The target is an EVE domain-containing protein from Emiliania huxleyi: FWLIKSEPADYSIAALRVEGRTVWDGVRNPTARKHLRAMQVGDQCLFYHSSCKQIGVVGLATVCRAHYADPADQAWAVVDVEYQDTYRQIISLDALKQHRDGALAGMALFKMSRLSVQPVS

The starting binder is a nanobody, numbered sequentially along its chain: QVQLQESGGGLVQAGGSLRLSCAASGNISSINRLGWYRQAPGKEREFVAGINYVYTAYADSVKGRFTISRDNAKNTVYLQMNSLKPEDTAVYYCAAGVSINSPRYWGQGTQVTVSS

Structure prediction before any mutation:
Amino acid sequence: FWLIKSEPADYSIAALRVEGRTVWDGVRNPTARKHLRAMQVGDQCLFYHSSCKQIGVVGLATVCRAHYADPADQAWAVVDVEYQDTYRQIISLDALKQHRDGALAGMALFKMSRLSVQPVS
Amino acid sequence: QVQLQESGGGLVQAGGSLRLSCAASGNISSINRLGWYRQAPGKEREFVAGINYVYTAYADSVKGRFTISRDNAKNTVYLQMNSLKPEDTAVYYCAAGVSINSPRYWGQGTQVTVSS
Repeated sequence: FWLIKSEPADYSIAALRVEGRTVWDGVRNPTARKHLRAMQVGDQCLFYHSSCKQIGVVGLATVCRAHYADPADQAWAVVDVEYQDTYRQIISLDALKQHRDGALAGMALFKMSRLSVQPVS
Repeated sequence: QVQLQESGGGLVQAGGSLRLSCAASGNISSINRLGWYRQAPGKEREFVAGINYVYTAYADSVKGRFTISRDNAKNTVYLQMNSLKPEDTAVYYCAAGVSINSPRYWGQGTQVTVSS
């Protein structure tokens, strides 16, 4: 699994559901770029809403195109994702934190708040 | 900064057509995501159509009737609206963005009114 972060005011899971597919672009962090380049078609991404009233995992997307150069700057990478599912209940940041010393130990989400693309074990 | 100006709205009878235009100006070289949204009185703003460098997308309520297109030479996005219905009545907003996690720019809106 992967986790991809978006502010819902910028791009929400509802926007992805209506559009069906989009390019996950504008990533300008070298660690996140490494993760994008490691994604394969069919990989599942947890869709995470940040900087909003209800912060947490809101749904699921699937990688539908493996990495290619970002059209805005070829030094960076993008992937394409497609809508998979919207959860009826958000998996809140507080709920995720309750598992930080167990199954979710080492998640960059708890250490690297600005990392918008990261792996999930 | 990016400025967006919508035009082409107006009053039209049901079954008619309108073409909306959105001209982009300012620092627009990095704008790769363009779309149309609409808001009817008392309702939330909803997605209508979007275009980026790979995909076009449409809300189910407008598929087959509306077509989004882009003229990169004019920095303009269009919404061709055919077979208009009274429920298409709304203020239509153009939106533009650099990337998925960047704030979007919004136009002022243009009123579309479809009479029965």

All structures and outcomes here are computed predictions, and none has been tested by experiment.

## Design 1: Y55D and N101Y

Y55 in CDR2 lies across target R21, T22 and V23 and hydrogen-bonds to target D80. N101 in CDR3 hydrogen-bonds to the target's S6 and K5 backbone. With both replaced, the modelled interface deteriorates sharply, and no reliable placement emerges. An aspartate near target D80 may be repelled, though the tyrosine could also be responsible.

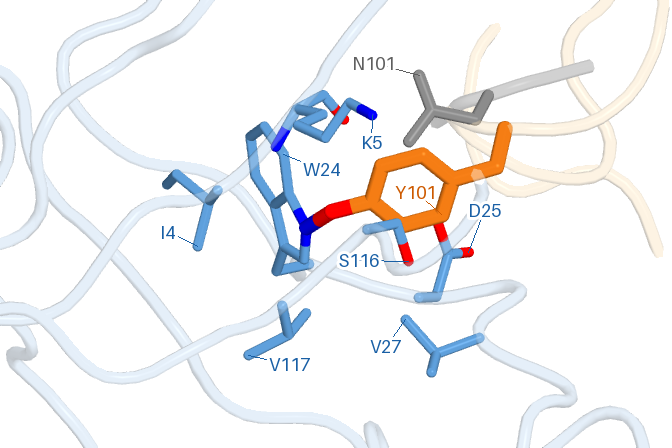
N101Y near target K5, W24 and D25, with the old side chain gray, the new one orange and target residues blue. Dashes in these pictures mark polar contacts in a single prediction; the text goes by what most predictions agree on, which may be fewer bonds.

## Design 2: N101H and R104I

The starting nanobody again gives up N101 and its bonds to target K5 and S6, this time along with R104, a CDR3 residue that grazes target D10. This design comes out ahead in the prediction and becomes the template, the base for further replacements.

H101 rests against target W24 and G26, while I104 only brushes target A9 and D10. Binder R33 loses its bonds to target V23 and D25. Ring packing against tryptophan may explain the gain, but neither replacement is tested alone.

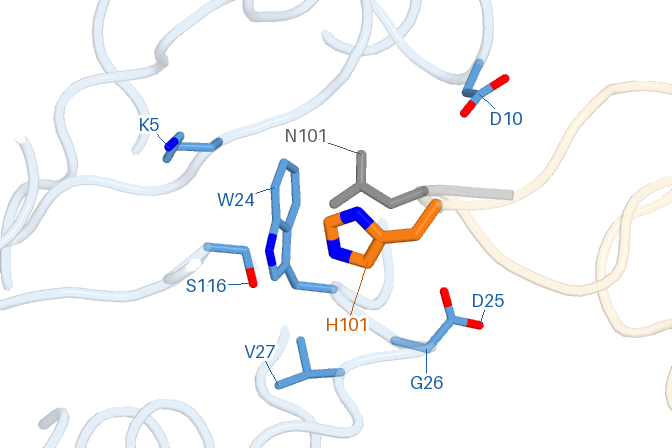
N101H among target K5, W24, G26 and V27.

## Design 3: A57S and I100V

A57 in CDR2 touches target E19. I100 in CDR3 nestles against target Y11 and W24, and its backbone hydrogen-bonds to target D25. The prediction is essentially unchanged, so the template stays. Both new residues keep those contacts, although binder Y55 slips off target V23. Valine, branched and nonpolar like isoleucine, seems sufficient for this aromatic patch.

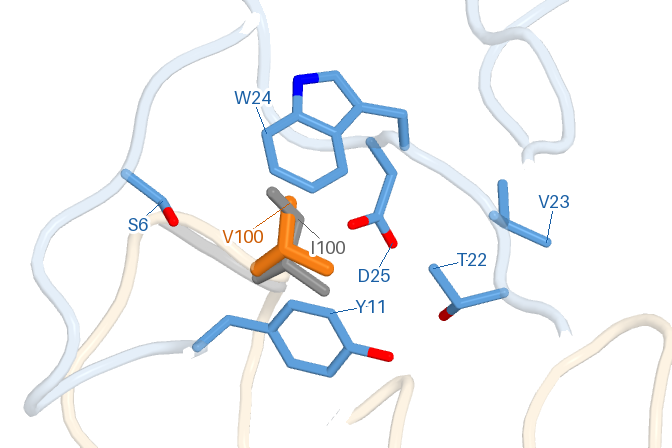
I100V beside target Y11, W24 and D25.

## Design 4: I100W and S102R

Larger side chains replace I100, against target Y11 and W24, and its CDR3 neighbor S102, which skims target D10. The design underperforms badly in silico, with no dependable binding arrangement. Tryptophan may be too large for the space isoleucine fills, but the arginine's share is unknown.

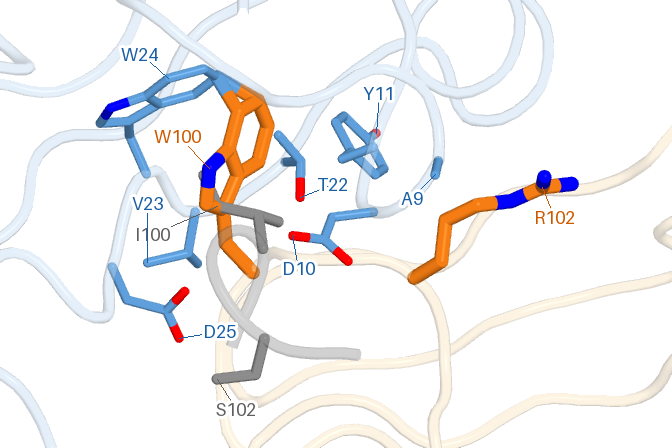
I100W and S102R near target D10, Y11 and W24.

## Design 5: S102D

Only S102 changes, at the fringe of target D10. The design draws level with the template in the prediction and is not kept. D102 remains just as peripheral, and binder Y55 loses touch with target V23. The acidic residues are probably too loosely associated for repulsion to matter much.

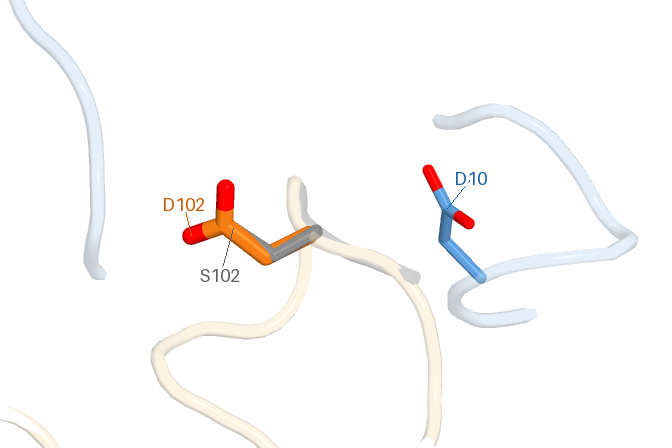
S102D next to target D10.

## Design 6: S99R

S99 in CDR3 sits against target D25. With arginine there, the modelled interface deteriorates severely and the nanobody's position becomes uncertain. Although arginine could in principle pair with aspartate, this single replacement suggests that its length or charge fits poorly in the serine's place.

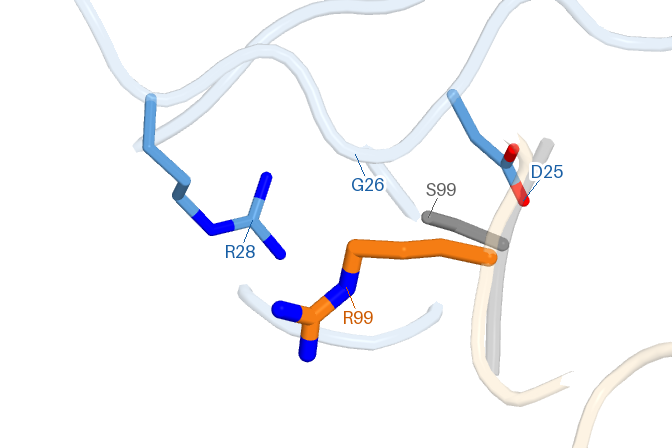
S99R near target D25, G26 and R28.

## Design 7: Y55E and I104R

Glutamate replaces Y55, which covers target R21 to V23 and bonds to D80, while I104, at the edge of target A9 and D10, reverts to arginine. The pair falls far behind in the prediction and yields no trustworthy complex. The starting nanobody accommodates R104, so suspicion rests on an acid near target D80, as in design 1.

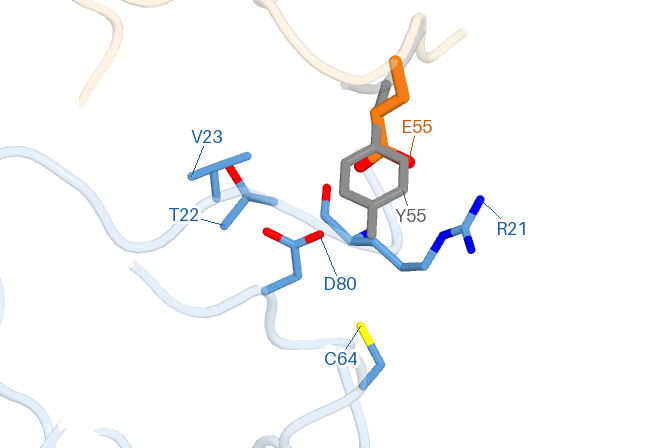
Y55E laid onto the earlier design's pose, near target R21, T22, V23 and D80.

## Design 8: I100E and S102H

I100 surrenders its nonpolar contact with target Y11 and W24 to glutamate, and S102, marginal to target D10, becomes histidine. In silico, the result underperforms by a wide margin, without a settled binding mode. A carboxylate is probably costly between aromatic rings and near target D25, though the histidine may contribute.

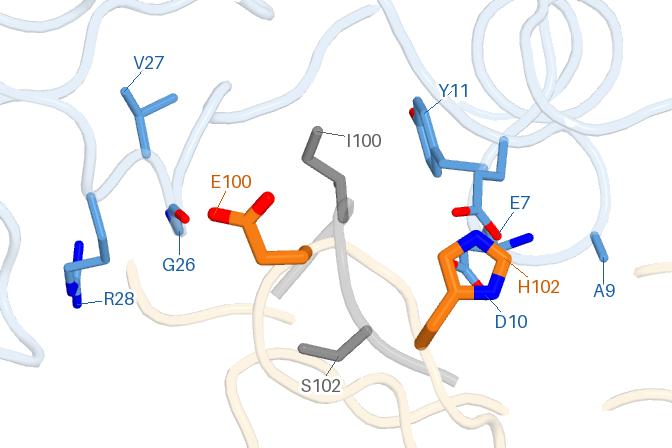
I100E and S102H laid onto the earlier design's pose, near target A9, D10 and Y11.

## Design 9: R33W and S102Y

In the template, R33 of CDR1 leans on target Y11 and forms a salt bridge with target E19, while S102 hardly reaches target D10. Making both aromatic causes the modelled interface to deteriorate drastically, leaving no credible placement. Tryptophan cannot supply the salt bridge, a plausible cause, although either ring might also crowd the interface.

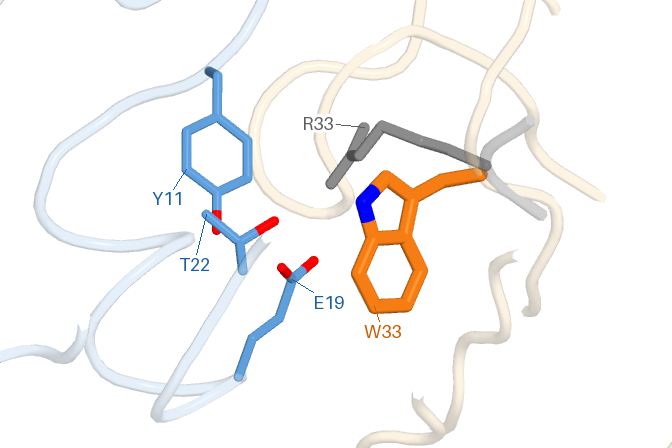
R33W laid onto the earlier design's pose, near target Y11, E19 and T22.

## Design 10: I100W and P103H

Tryptophan again replaces I100 against target Y11 and W24, now accompanied by histidine at P103, a CDR3 residue in slight contact with target D10. This combination comes out far behind, and the prediction cannot position it reliably. The parallel with design 4 points to tryptophan's bulk, but removing proline may also loosen the loop.

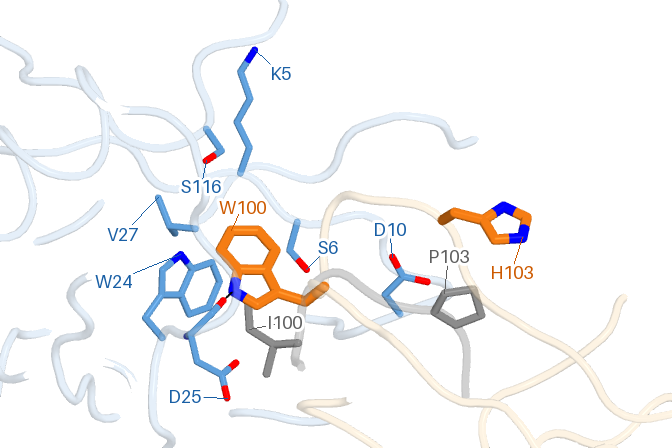
I100W and P103H near target D10, W24 and D25.

## Design 11: N52Y

N52 in CDR2 makes only glancing contact with target T22 and V23. Tyrosine leaves the modelled interface about as good as before, and the template is retained. Y52 meets target E19, and binder Y53 adds packing against target D25. Meanwhile, binder F47 leaves target E19 and binder V54 leaves target V23, so gains and losses appear to cancel.

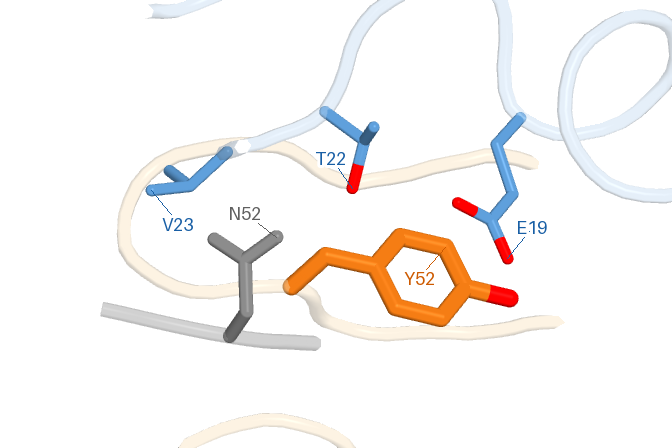
N52Y beside target E19, T22 and V23.

## Design 12: R33H and I100Y

Both replacements affect residues touching target Y11: R33 also pairs with target E19, and I100 also meets target W24. The design underperforms heavily in silico, and no convincing complex forms. Histidine is shorter than arginine and mostly uncharged, while tyrosine is bulkier than isoleucine. Either mismatch could account for the loss.

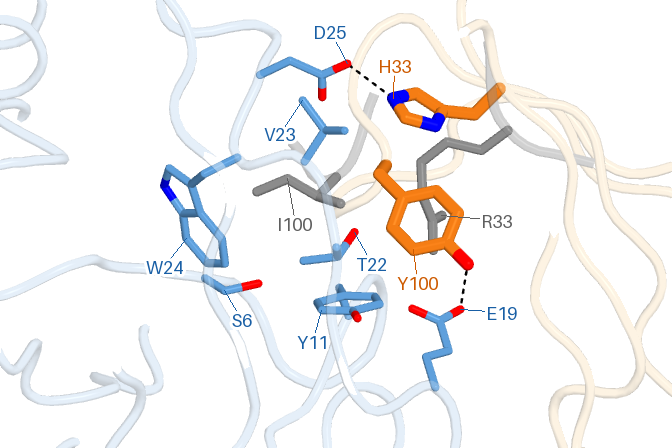
I100Y and R33H near target Y11, E19 and W24.

## Design 13: I100S

Serine alone replaces I100, the nonpolar partner of target Y11 and W24. The modelled interface deteriorates greatly. S100 still touches target Y11 and adds hydrogen bonds to target S6 and D25, but loses W24. Binder H101 gains bonds to the target's K5 and D25 backbone while leaving G26. Extra hydrogen bonds apparently cannot make up for nonpolar packing here.

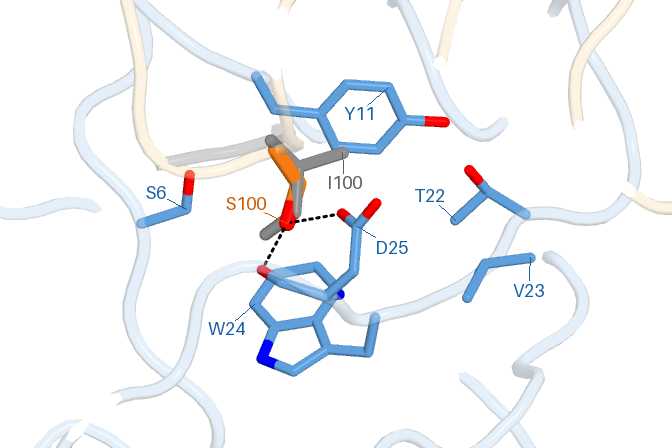
I100S among target S6, Y11, W24 and D25.

## Design 14: Y55N

Asparagine replaces Y55, the ring that spans target R21 to V23 and bonds to target D80. The modelled interface improves, and this design becomes the template.

N55 hydrogen-bonds to target R21 and the E19 backbone. Elsewhere, binder N32 engages target D25 and the V23 backbone, and binder N52 bonds to target E19, while binder F47 and H101 lose target E19 and W24, respectively. The ring is evidently dispensable. A small neutral amide may let the loops settle differently, without the charge introduced in designs 1 and 7.

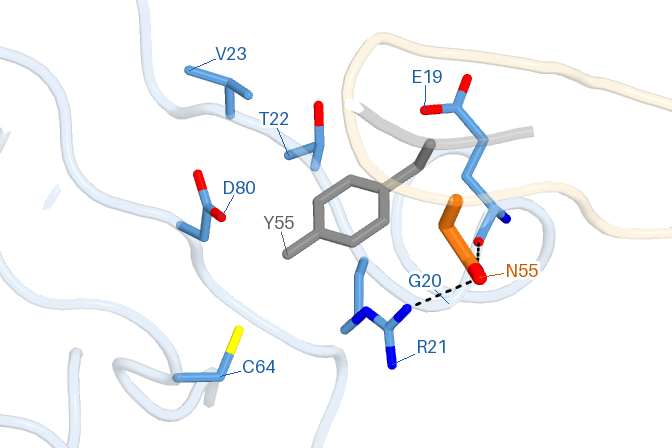
Y55N near target E19, R21, T22 and D80.

## Design 15: N32R and I100T

N32 in CDR1 now hydrogen-bonds to target D25 and the V23 backbone, and I100 still lies against target Y11 and W24. Replacing both puts the design far behind in the prediction.

R32 forms salt bridges with target D25 and D70 but gives up the V23 bond, and binder V54 loses its backbone bond to target R21. T100 keeps the aromatic contacts, and both it and binder H101 add hydrogen bonds. These contacts do not readily explain so large a drop. A hydroxyl at position 100 may be unfavorable, as with serine, but the replacements cannot be separated.

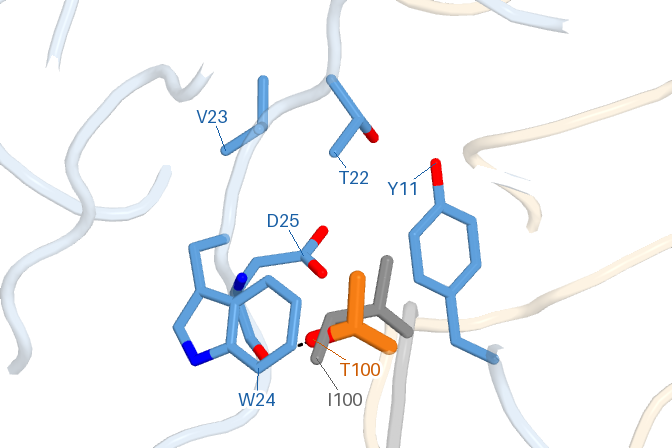
I100T beside target Y11, W24 and D25.

## Design 16: V54L and I100V

V54 in CDR2 lies along the target strand from R21 to V23, with a backbone hydrogen bond to R21. I100 occupies the patch at target Y11 and W24. The design outperforms the template in silico, and both replacements are kept.

L54 loses that backbone bond but extends its packing to target D80, while V100 preserves isoleucine's contacts. Binder H101 regains target W24, binder A57 shifts from target E19 to V18, and binder N55 releases target R21. Since I100V is part of the neutral design 3, leucine's longer reach is the likelier source of the gain, though it is not tested alone.

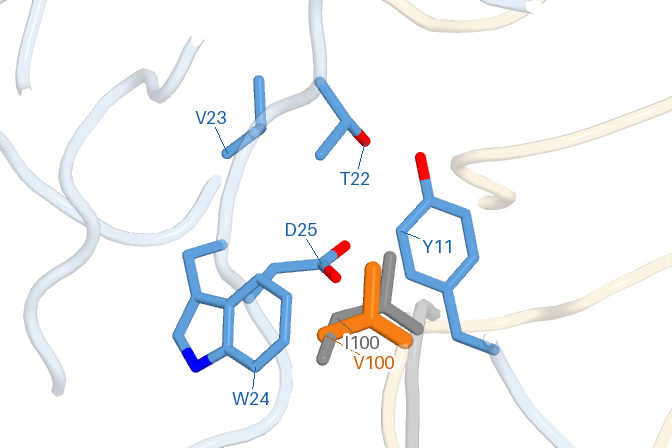
I100V against target Y11 and W24, with D25 nearby.

## What the predictions favor

Design 16 is the best overall. It carries V54L, Y55N, I100V, N101H and R104I, and comes out far ahead of the starting nanobody, with a confidently predicted interface.

Its sequence is: QVQLQESGGGLVQAGGSLRLSCAASGNISSINRLGWYRQAPGKEREFVAGINYLNTAYADSVKGRFTISRDNAKNTVYLQMNSLKPEDTAVYYCAAGVSVHSPIYWGQGTQVTVSS

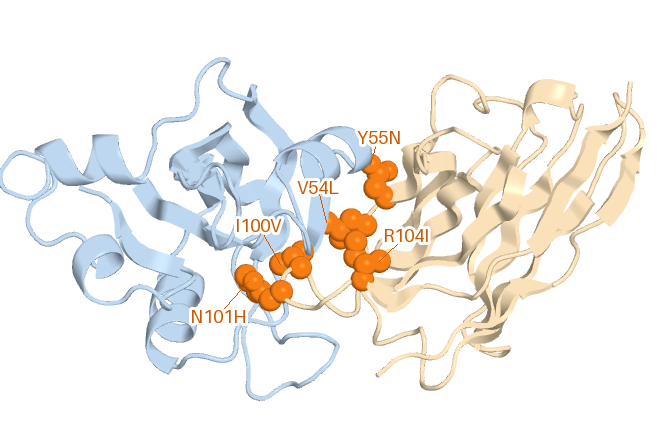
The final complex, with the target pale blue, the binder pale orange and side chains that differ from the start as orange spheres.

At the target's Y11 and W24, the predictions favor a branched, nonpolar side chain at binder position 100, either valine or isoleucine, whose backbone bonds to target D25. Beside it, H101 covers target W24, G26 and V27, a small S99 adjoins target D25, and N32 bonds to target D25 and the V23 backbone.

Along the target's R21 to V23 strand, the favored arrangement has leucine packing at binder position 54, supported by Y53, and a neutral amide at 55. Target E19 takes a salt bridge from binder R33 and hydrogen bonds from binder N52 and N55. Binder positions 102 to 104 are peripheral.

The predictions argue most directly against arginine at binder position 99 and serine at 100. Paired replacements also caution against other polar or aromatic residues at 100, acids at 55, arginine at 32 and the loss of R33.